Q: The target is a Bola-like protein from Malassezia: MRVPAILFRAPLVRAPARAFSTSMHVRTEAVTAEEKQGRIISILKAKFAPTDLQVEDISGGCGAFFAIMLTSHAFQGKSTIQAHRMVNKEIKDVIDDIHGLQLKTAAAPE

The starting binder is a nanobody, numbered sequentially like the target: QVKLEESGGGLVQAGRSLRLSCAASEHTFSSYVMGWFRQAPGKERESVAVINPDGSSTSYADSVKGRFTISRDNAKKTLYLQMNSLKPEDTAVYYCAALVFDNRIKFSWGQGTQVTVSS

Here is the predicted structure of the unmutated complex.
Amino acid sequence: MRVPAILFRAPLVRAPARAFSTSMHVRTEAVTAEEKQGRIISILKAKFAPTDLQVEDISGGCGAFFAIMLTSHAFQGKSTIQAHRMVNKEIKDVIDDIHGLQLKTAAAPE
Amino acid sequence: QVKLEESGGGLVQAGRSLRLSCAASEHTFSSYVMGWFRQAPGKERESVAVINPDGSSTSYADSVKGRFTISRDNAKKTLYLQMNSLKPEDTAVYYCAALVFDNRIKFSWGQGTQVTVSS
């Protein structure tokens, strides 16, 4: 369960709640579910030029479990295992911080 | 559509246990990521637990870690939630959900089962 976004809208004080036992004062940068999602999207757009891309945090905003749907010409002639390996390689740094990933890849139609 | 039917809800005393079940009618049940969500009165629906198709990977909300266990029996097409050490704040309607890769990533939902925890 994530702390509501309103706690992070103070003008000069960003109140990130990742330190669950600490008070609601300013703390250093934490990677949010939205930041993880954005990083995944940016990488996949750059590497695969997808014709369709969806990235969803299915853990309710905790950033712990993502579902990705990715259609690209890069997957033509690739098995599902090969396509998944290609995707995992590119987003490895982001997914090392998550508990689960469900991935659906498809070759773009010609 | 995936058809999901929850059961096992009811009124229980704090500190006790309850087991929820979710029956699916789809022969492809074993291919779905499944989850339990809950919604308390006046609050948004929140994730409780998620489990991948073969059951090897799970995720839990911090509020339930160590108390709740999600599991699945693919042969019986049934999803479970074992809820131990129940607290009044666990009171909610509990929903079974299946992750569907259609034209979009979305959840297919059951009708919900009420869990009420009294002190």
């Amino acid at each position: 369960m994530r702390v509501p976004a309103i706690l992070f809208r103070a003008p000069l004080v960003r109140a990130p709640a990742r330190a669950f036992s600490t008070s609601m004062h300013v703390r250093t940068e934490a990677v949010t579910a939205e930041e993880k999602q954005g990083r995944i999207i940016s990488i996949l757009k750059a590497k695969f030029a997808p014709t369709d891309l969806q990235v969803e945090d299915i853990s309710g905003g905790c950033g712990a479990f993502f579902a990705i749907m990715l259609t690209s010409h890069a997957f033509q002639g690739k098995s599902t295992i090969q396509a998944h390996r290609m995707v995992n390689k590119e987003i490895k740094d982001v997914i090392d911080d998550i508990h689960g990933l469900q991935l659906k890849t498809a070759a773009a139609p010609e | 559509q995936v058809k999901l039917e929850e059961s096992g809800g009811g009124l229980v005393q704090a500190g006790r246990s309850l087991r929820l079940s979710c029956a699916a009618s789809e022969h492809t049940f074993s291919s779905y990521v499944m989850g339990w969500f809950r919604q308390a009165p006046g609050k948004e629906r929140e994730s409780v637990a998620v489990i991948n198709p073969d059951g090897s990977s799970t995720s839990y909300a911090d509020s339930v870690k160590g108390r709740f266990t999600i599991s699945r029996d693919n042969a019986k097409k049934t999803l479970y939630l074992q809820m131990n050490s129940l607290k009044p704040e666990d009171t909610a309607v509990y929903y079974c959900a299946a992750l569907v890769f259609d034209n979009r990533i979305k959840f297919s939902w059951g009708q919900g089962t009420q869990v009420t925890v009294s002190s």

A: Every structure and binding outcome here is a prediction, not a measurement.

Q: Binder F107, in CDR3, rests against target I58. What's the predicted effect of F107Y on binding?

A: Negative. Tyrosine only grazes I58, and its hydroxyl may be a poor neighbour for that nonpolar side chain. The starting design stays.

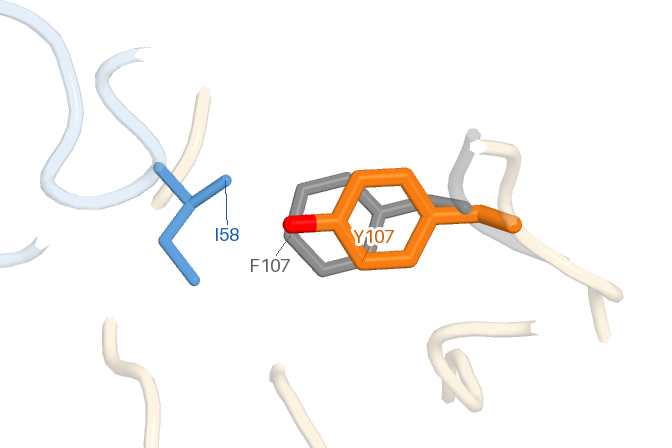
F107Y beside target I58, with the old side chain gray, the new one orange and target residues blue. Here and below, any dashes link polar atoms that lie close in one sampled model; the text follows the consensus of the predictions, so the two can differ.

Q: Binder I105, also in CDR3, lies against target Q54, E56, A67, I68 and M69, with a backbone hydrogen bond to Q54. Is it true that I105P would leave binding unaffected?

A: No, predicted binding drops sharply, and no reliable complex emerges. Proline lacks a backbone NH and restricts the loop, which could disrupt the bond to Q54.

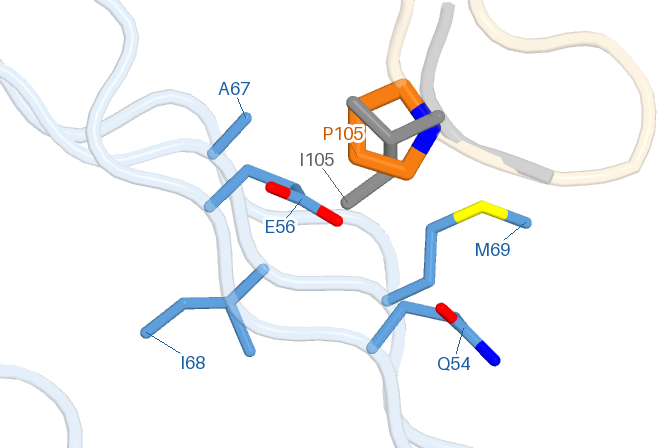
I105P with target Q54, E56, A67, I68 and M69.

Q: Back at binder F107, against target I58, what does F107W do to binding?

A: It strengthens predicted binding. Tryptophan keeps the contact, and its broader ring probably covers I58 better. This becomes the best design so far.

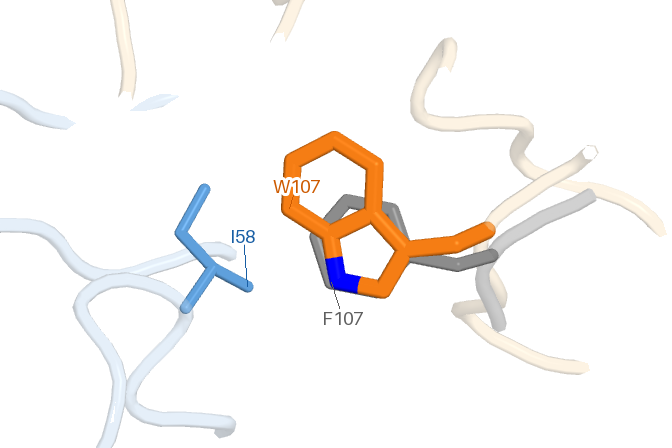
F107W beside target I58.

Q: Binder I105 still touches target Q54, E56 and A67 to M69. What's the predicted effect of I105L?

A: Strongly negative. Leucine loses E56, while binder F101 loses target Q102 and binder N103 its backbone hydrogen bond to Q54. The two side chains are similarly greasy, so shape probably matters here.

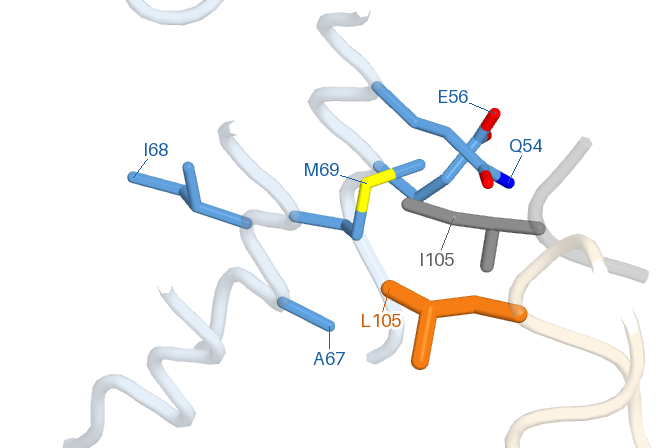
I105L with target Q54, E56, A67, I68 and M69.

Q: Binder S31, in CDR1, just brushes target Q102. Would S31Q leave binding unaffected?

A: Yes, essentially, in the prediction. Glutamine finds no lasting contact, suggesting a peripheral position. The mutation is not kept.

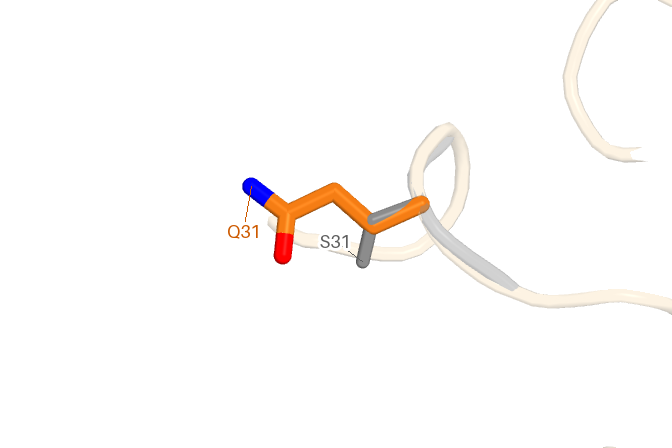
S31Q, with the old binder laid onto the new pose and no target residue near enough to draw.

Q: Binder V33, in CDR1, sits against target Q102. What does V33N do?

A: It weakens predicted binding. Asparagine hydrogen-bonds to Q102 and reaches I58, and binder S57 gains target F65, but binder N103 loses its bond to Q54. Burying a polar amide may cost more than the new contacts repay.

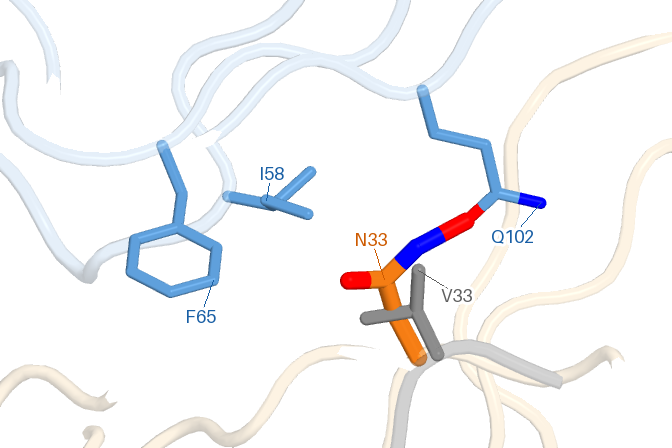
V33N with target I58, F65 and Q102.

Q: Binder R104, in CDR3, grazes target Q54. What's the predicted effect of R104K?

A: Neutral. Lysine keeps the positive charge and only brushes Q54 and M69, so neither side chain seems to contribute much in this design. Arginine stays.

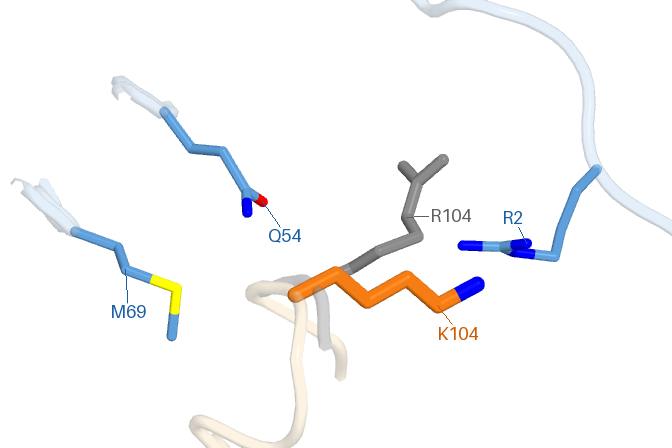
R104K with target R2, Q54 and M69, the old binder laid onto the new pose.

Q: Binder F101, in CDR3, lies on target M69, Q102 and K104, with a backbone hydrogen bond to that lysine. Would F101Y leave binding unaffected?

A: No, binding is expected to drop. Tyrosine touches the same three residues, but the hydrogen bond goes and binder W107 loses target I58. Accommodating the hydroxyl may shift the loop.

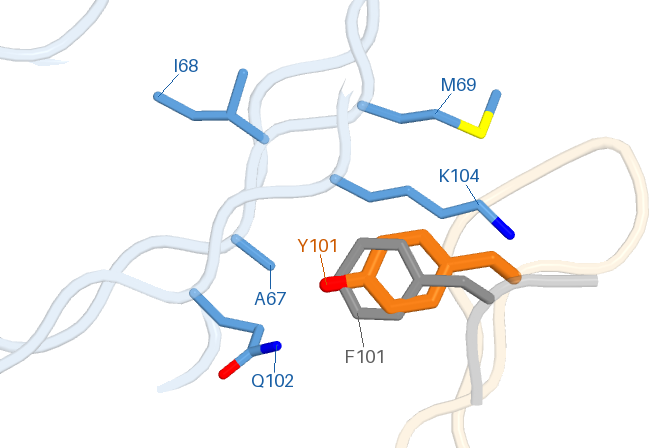
F101Y with target A67, I68, M69, Q102 and K104.

Q: In the binder's CDR2, V50 touches target I58 and F65, and S57 hydrogen-bonds to the backbone of target H99. What do V50Y and S57Q do together?

A: They greatly weaken predicted binding. Y50 touches target I58, S59 and F65 and hydrogen-bonds to the backbone of I58 and G60. Q57 rests on H99 without the old bond, and binder F101 gains target A67. These contacts don't explain the drop, and neither mutation can be singled out.

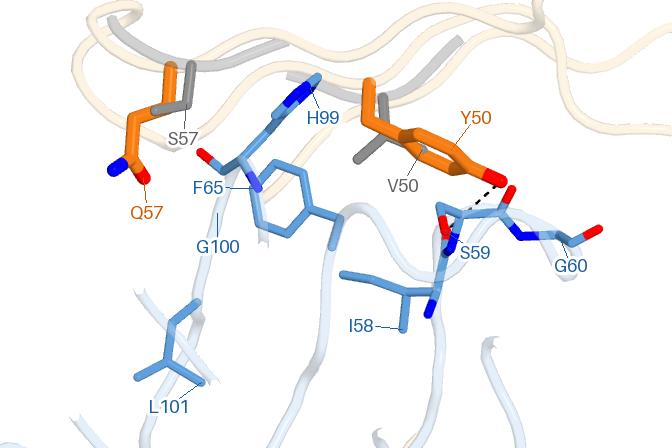
V50Y and S57Q with target I58, S59, G60, F65, H99, G100 and L101.

Q: Binder L99, in CDR3, leans on target I58. What's the predicted effect of L99R?

A: Strongly negative, with no dependable binding arrangement. A long, charged side chain probably fits badly where leucine meets a hydrophobic partner.

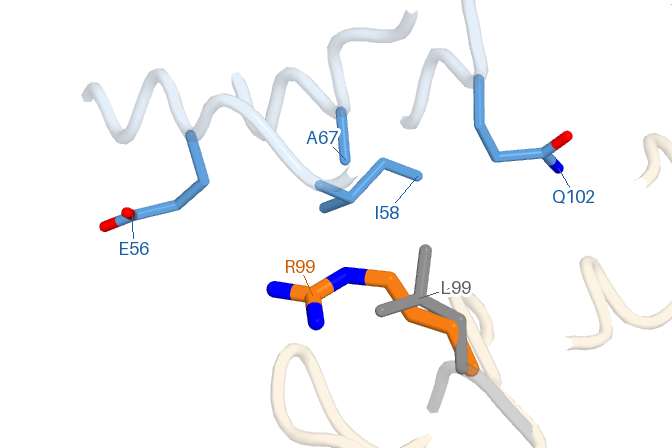
L99R laid onto the earlier design's pose, with target E56, I58, A67 and Q102.

Q: Would F101E, replacing the binder ring that lies on target M69, Q102 and K104, leave binding unaffected?

A: No, predicted binding falls steeply, and the complex becomes uncertain. Glutamate could in principle pair with target K104, but that apparently cannot replace a ring covering methionine and the lysine's aliphatic stem.

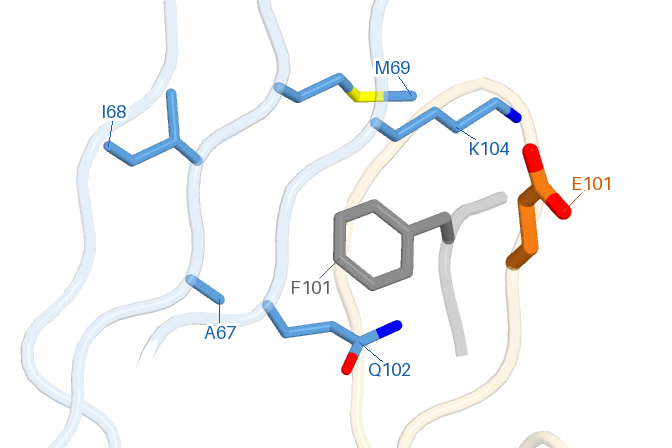
F101E laid onto the earlier design's pose, with target A67, I68, M69, Q102 and K104.

Q: Binder I105 contacts target Q54, E56 and A67 to M69. What does I105F do?

A: It greatly strengthens predicted binding. The ring keeps the backbone bond to Q54 and trades E56 for target Q102 and K104. Binder R104 now forms a salt bridge with target D52, hydrogen-bonds to the L53 backbone and rests on M69. Binder F101 loses Q102 and binder N103 its bond to Q54, as with leucine, so those losses can evidently be outweighed. The flat ring probably spans the target's strands better. The best design so far now carries F105 and W107.

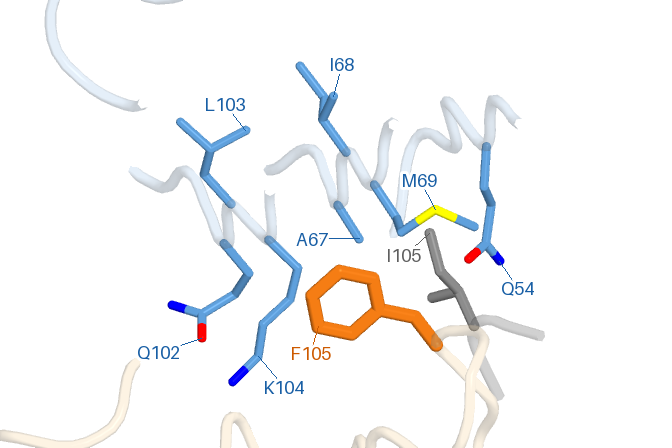
I105F with target Q54, A67, I68, M69, Q102, L103 and K104.

Q: Binder N52, in CDR2, skims target F65. What's the predicted effect of N52H?

A: Neutral. Histidine only grazes target F65, G100 and Q102, seemingly too lightly to matter, although binder V33 gains I58. Asparagine stays.

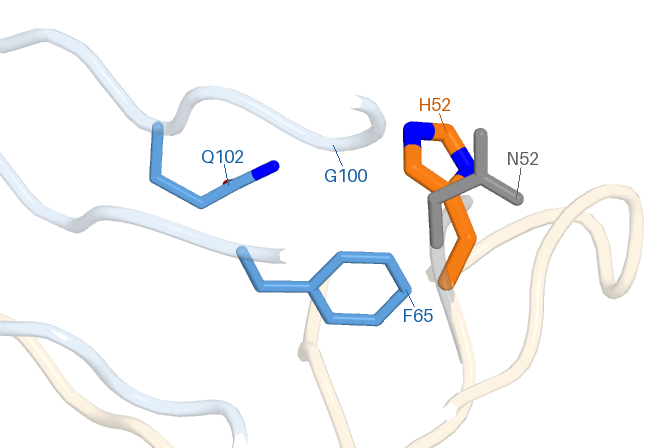
N52H with target F65, G100 and Q102.

Q: Binder F101 now touches just target M69 and K104. Would F101E leave binding unaffected in this setting?

A: No, predicted binding again drops sharply, with no trustworthy complex. Even with F105 nearby, this position seems to need its nonpolar ring.

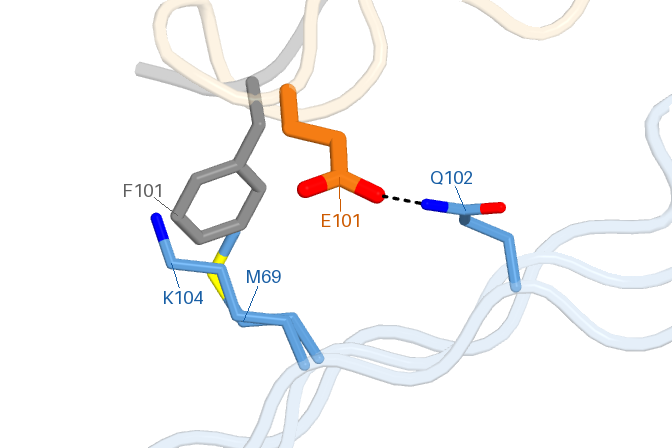
F101E with target M69, Q102 and K104.

Q: What does N52A do, given binder N52's light touch on target F65?

A: Nothing notable; predicted binding holds steady. Alanine settles against F65, and binder V33 again gains target I58. The amide appears dispensable in this design, but the mutation is not kept.

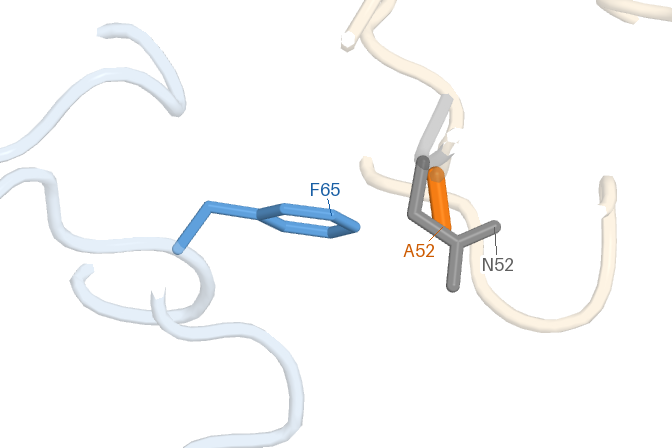
N52A beside target F65.

Q: Binder V33 touches target Q102, while binder S57 touches F65 and hydrogen-bonds to the H99 backbone. What's the predicted effect of V33F with S57L?

A: Positive. F33 reaches target I58, F65, G100, L101 and Q102, and L57 lies on F65, D97 and H99. The serine's hydrogen bond goes, as does binder R104's bond to target L53. Wider nonpolar coverage probably compensates, though the credit can't be divided. Both mutations join the best design so far.

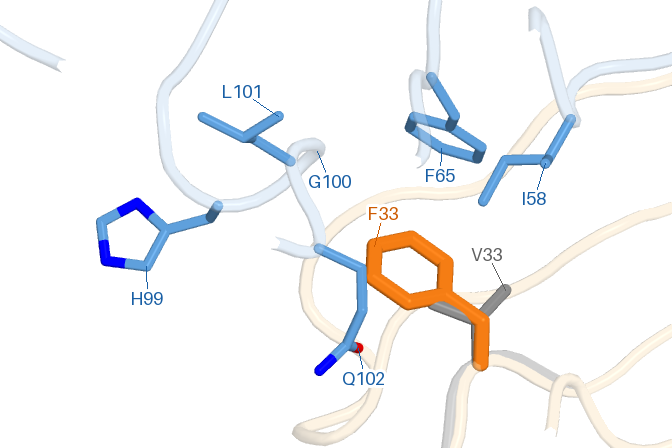
V33F with target I58, F65 and H99 to Q102, the old binder laid onto the new pose.

Q: Binder F105 spans target Q54, A67 to M69, Q102 and K104, and binder W107 covers I58. Would F105I with W107F leave binding unaffected?

A: No, predicted binding drops a long way. I105 trades Q102 and K104 for E56, and F107 only skims I58. Binder F101 regains Q102, but binder R104 loses target D52 and M69. Both mutations undo earlier gains, so both probably contribute.

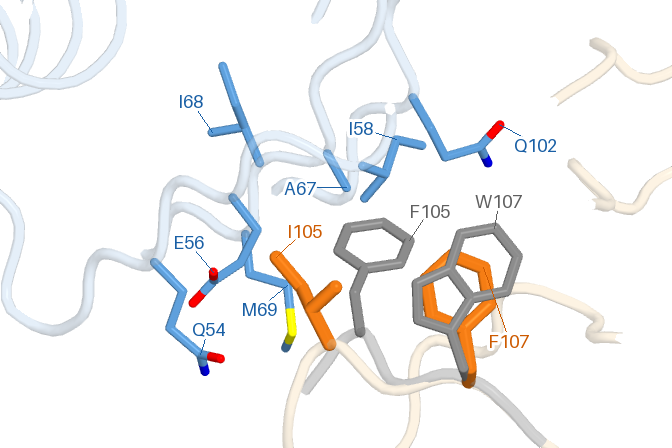
F105I and W107F with target Q54, E56, I58, A67, I68, M69 and Q102.

Q: Binder F33 touches target I58, F65 and G100 to Q102, and binder F105 spans the strands from Q54 to K104. What do F33A and F105I do together?

A: They weaken predicted binding. A33 keeps only Q102, I105 again trades Q102 and K104 for E56, and binder R104 loses D52 and M69. Binder N52, P53 and F101 pick up target F65, Q102 and A67, respectively, apparently too little to replace two rings. Each mutation's share is unknown.

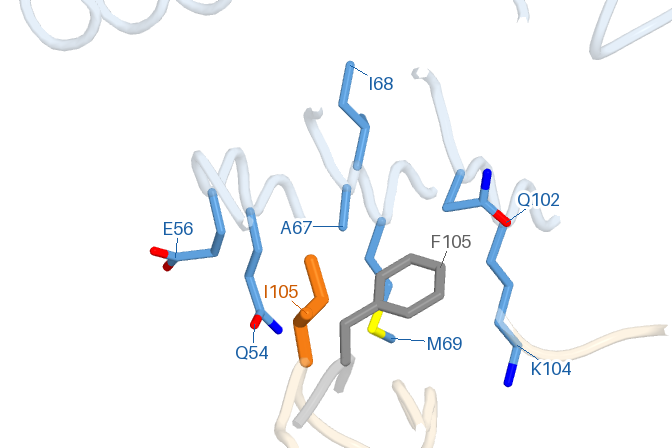
F105I with target Q54, E56, A67, I68, M69, Q102 and K104.

Q: Binder F105 touches target Q54, A67 to M69, Q102 and K104. What's the predicted effect of F105Y?

A: Strongly negative. Tyrosine keeps the backbone bond to Q54 but no longer lies against that residue. Binder F33 loses target L101, binder L57 loses D97, and binder N52 loses a hydrogen bond to the H99 backbone. The hydroxyl may not fit, nudging the whole binder.

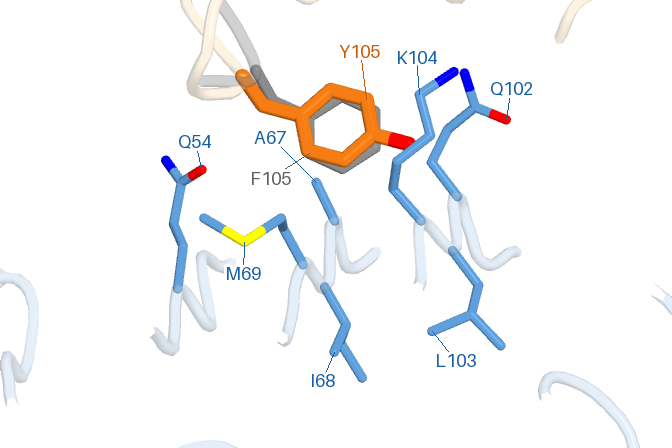
F105Y with target Q54, A67, I68, M69, Q102, L103 and K104.

Q: Which design is best overall?

A: The one carrying V33F, S57L, I105F and F107W. Its interface is modelled with confidence, and it is predicted to bind far better than the start: QVKLEESGGGLVQAGRSLRLSCAASEHTFSSYFMGWFRQAPGKERESVAVINPDGSLTSYADSVKGRFTISRDNAKKTLYLQMNSLKPEDTAVYYCAALVFDNRFKWSWGQGTQVTVSS

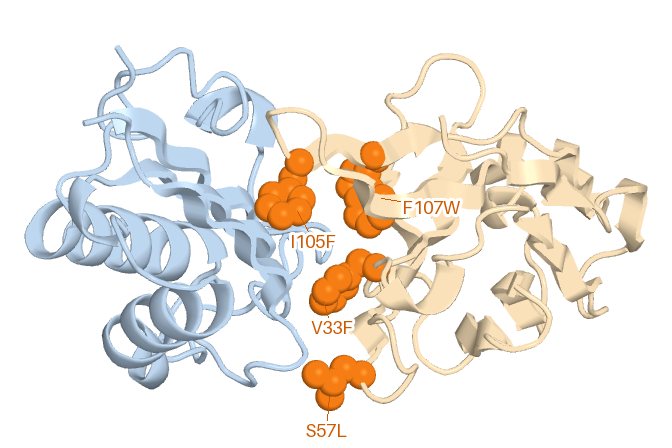
The final complex, target pale blue and binder pale orange, with side chains that differ from the start as orange spheres.

Q: What does this target want from a binder?

A: The predictions favor nonpolar side chains closely fitted to its strands and neighbouring loops. In CDR3, they favor binder F105 across target A67 to M69, Q102 and K104, with its backbone bonded to Q54, and binder F101 on M69 and K104. Binder L99 and W107 cover target I58, and binder R104 pairs with D52. Around target F65, they favor F33 and L57, tried as a pair, alongside binder V50 and S59. Binder positions 31 and 52 tolerate the changes tried.

They disfavor tyrosine at binder positions 101, 105 and 107, arginine at 99, glutamate at 101, asparagine at 33, proline or leucine at 105, and V50Y combined with S57Q. Extra hydrogen bonds do not reliably help, and hydrophobicity appears to pay only when the shape fits.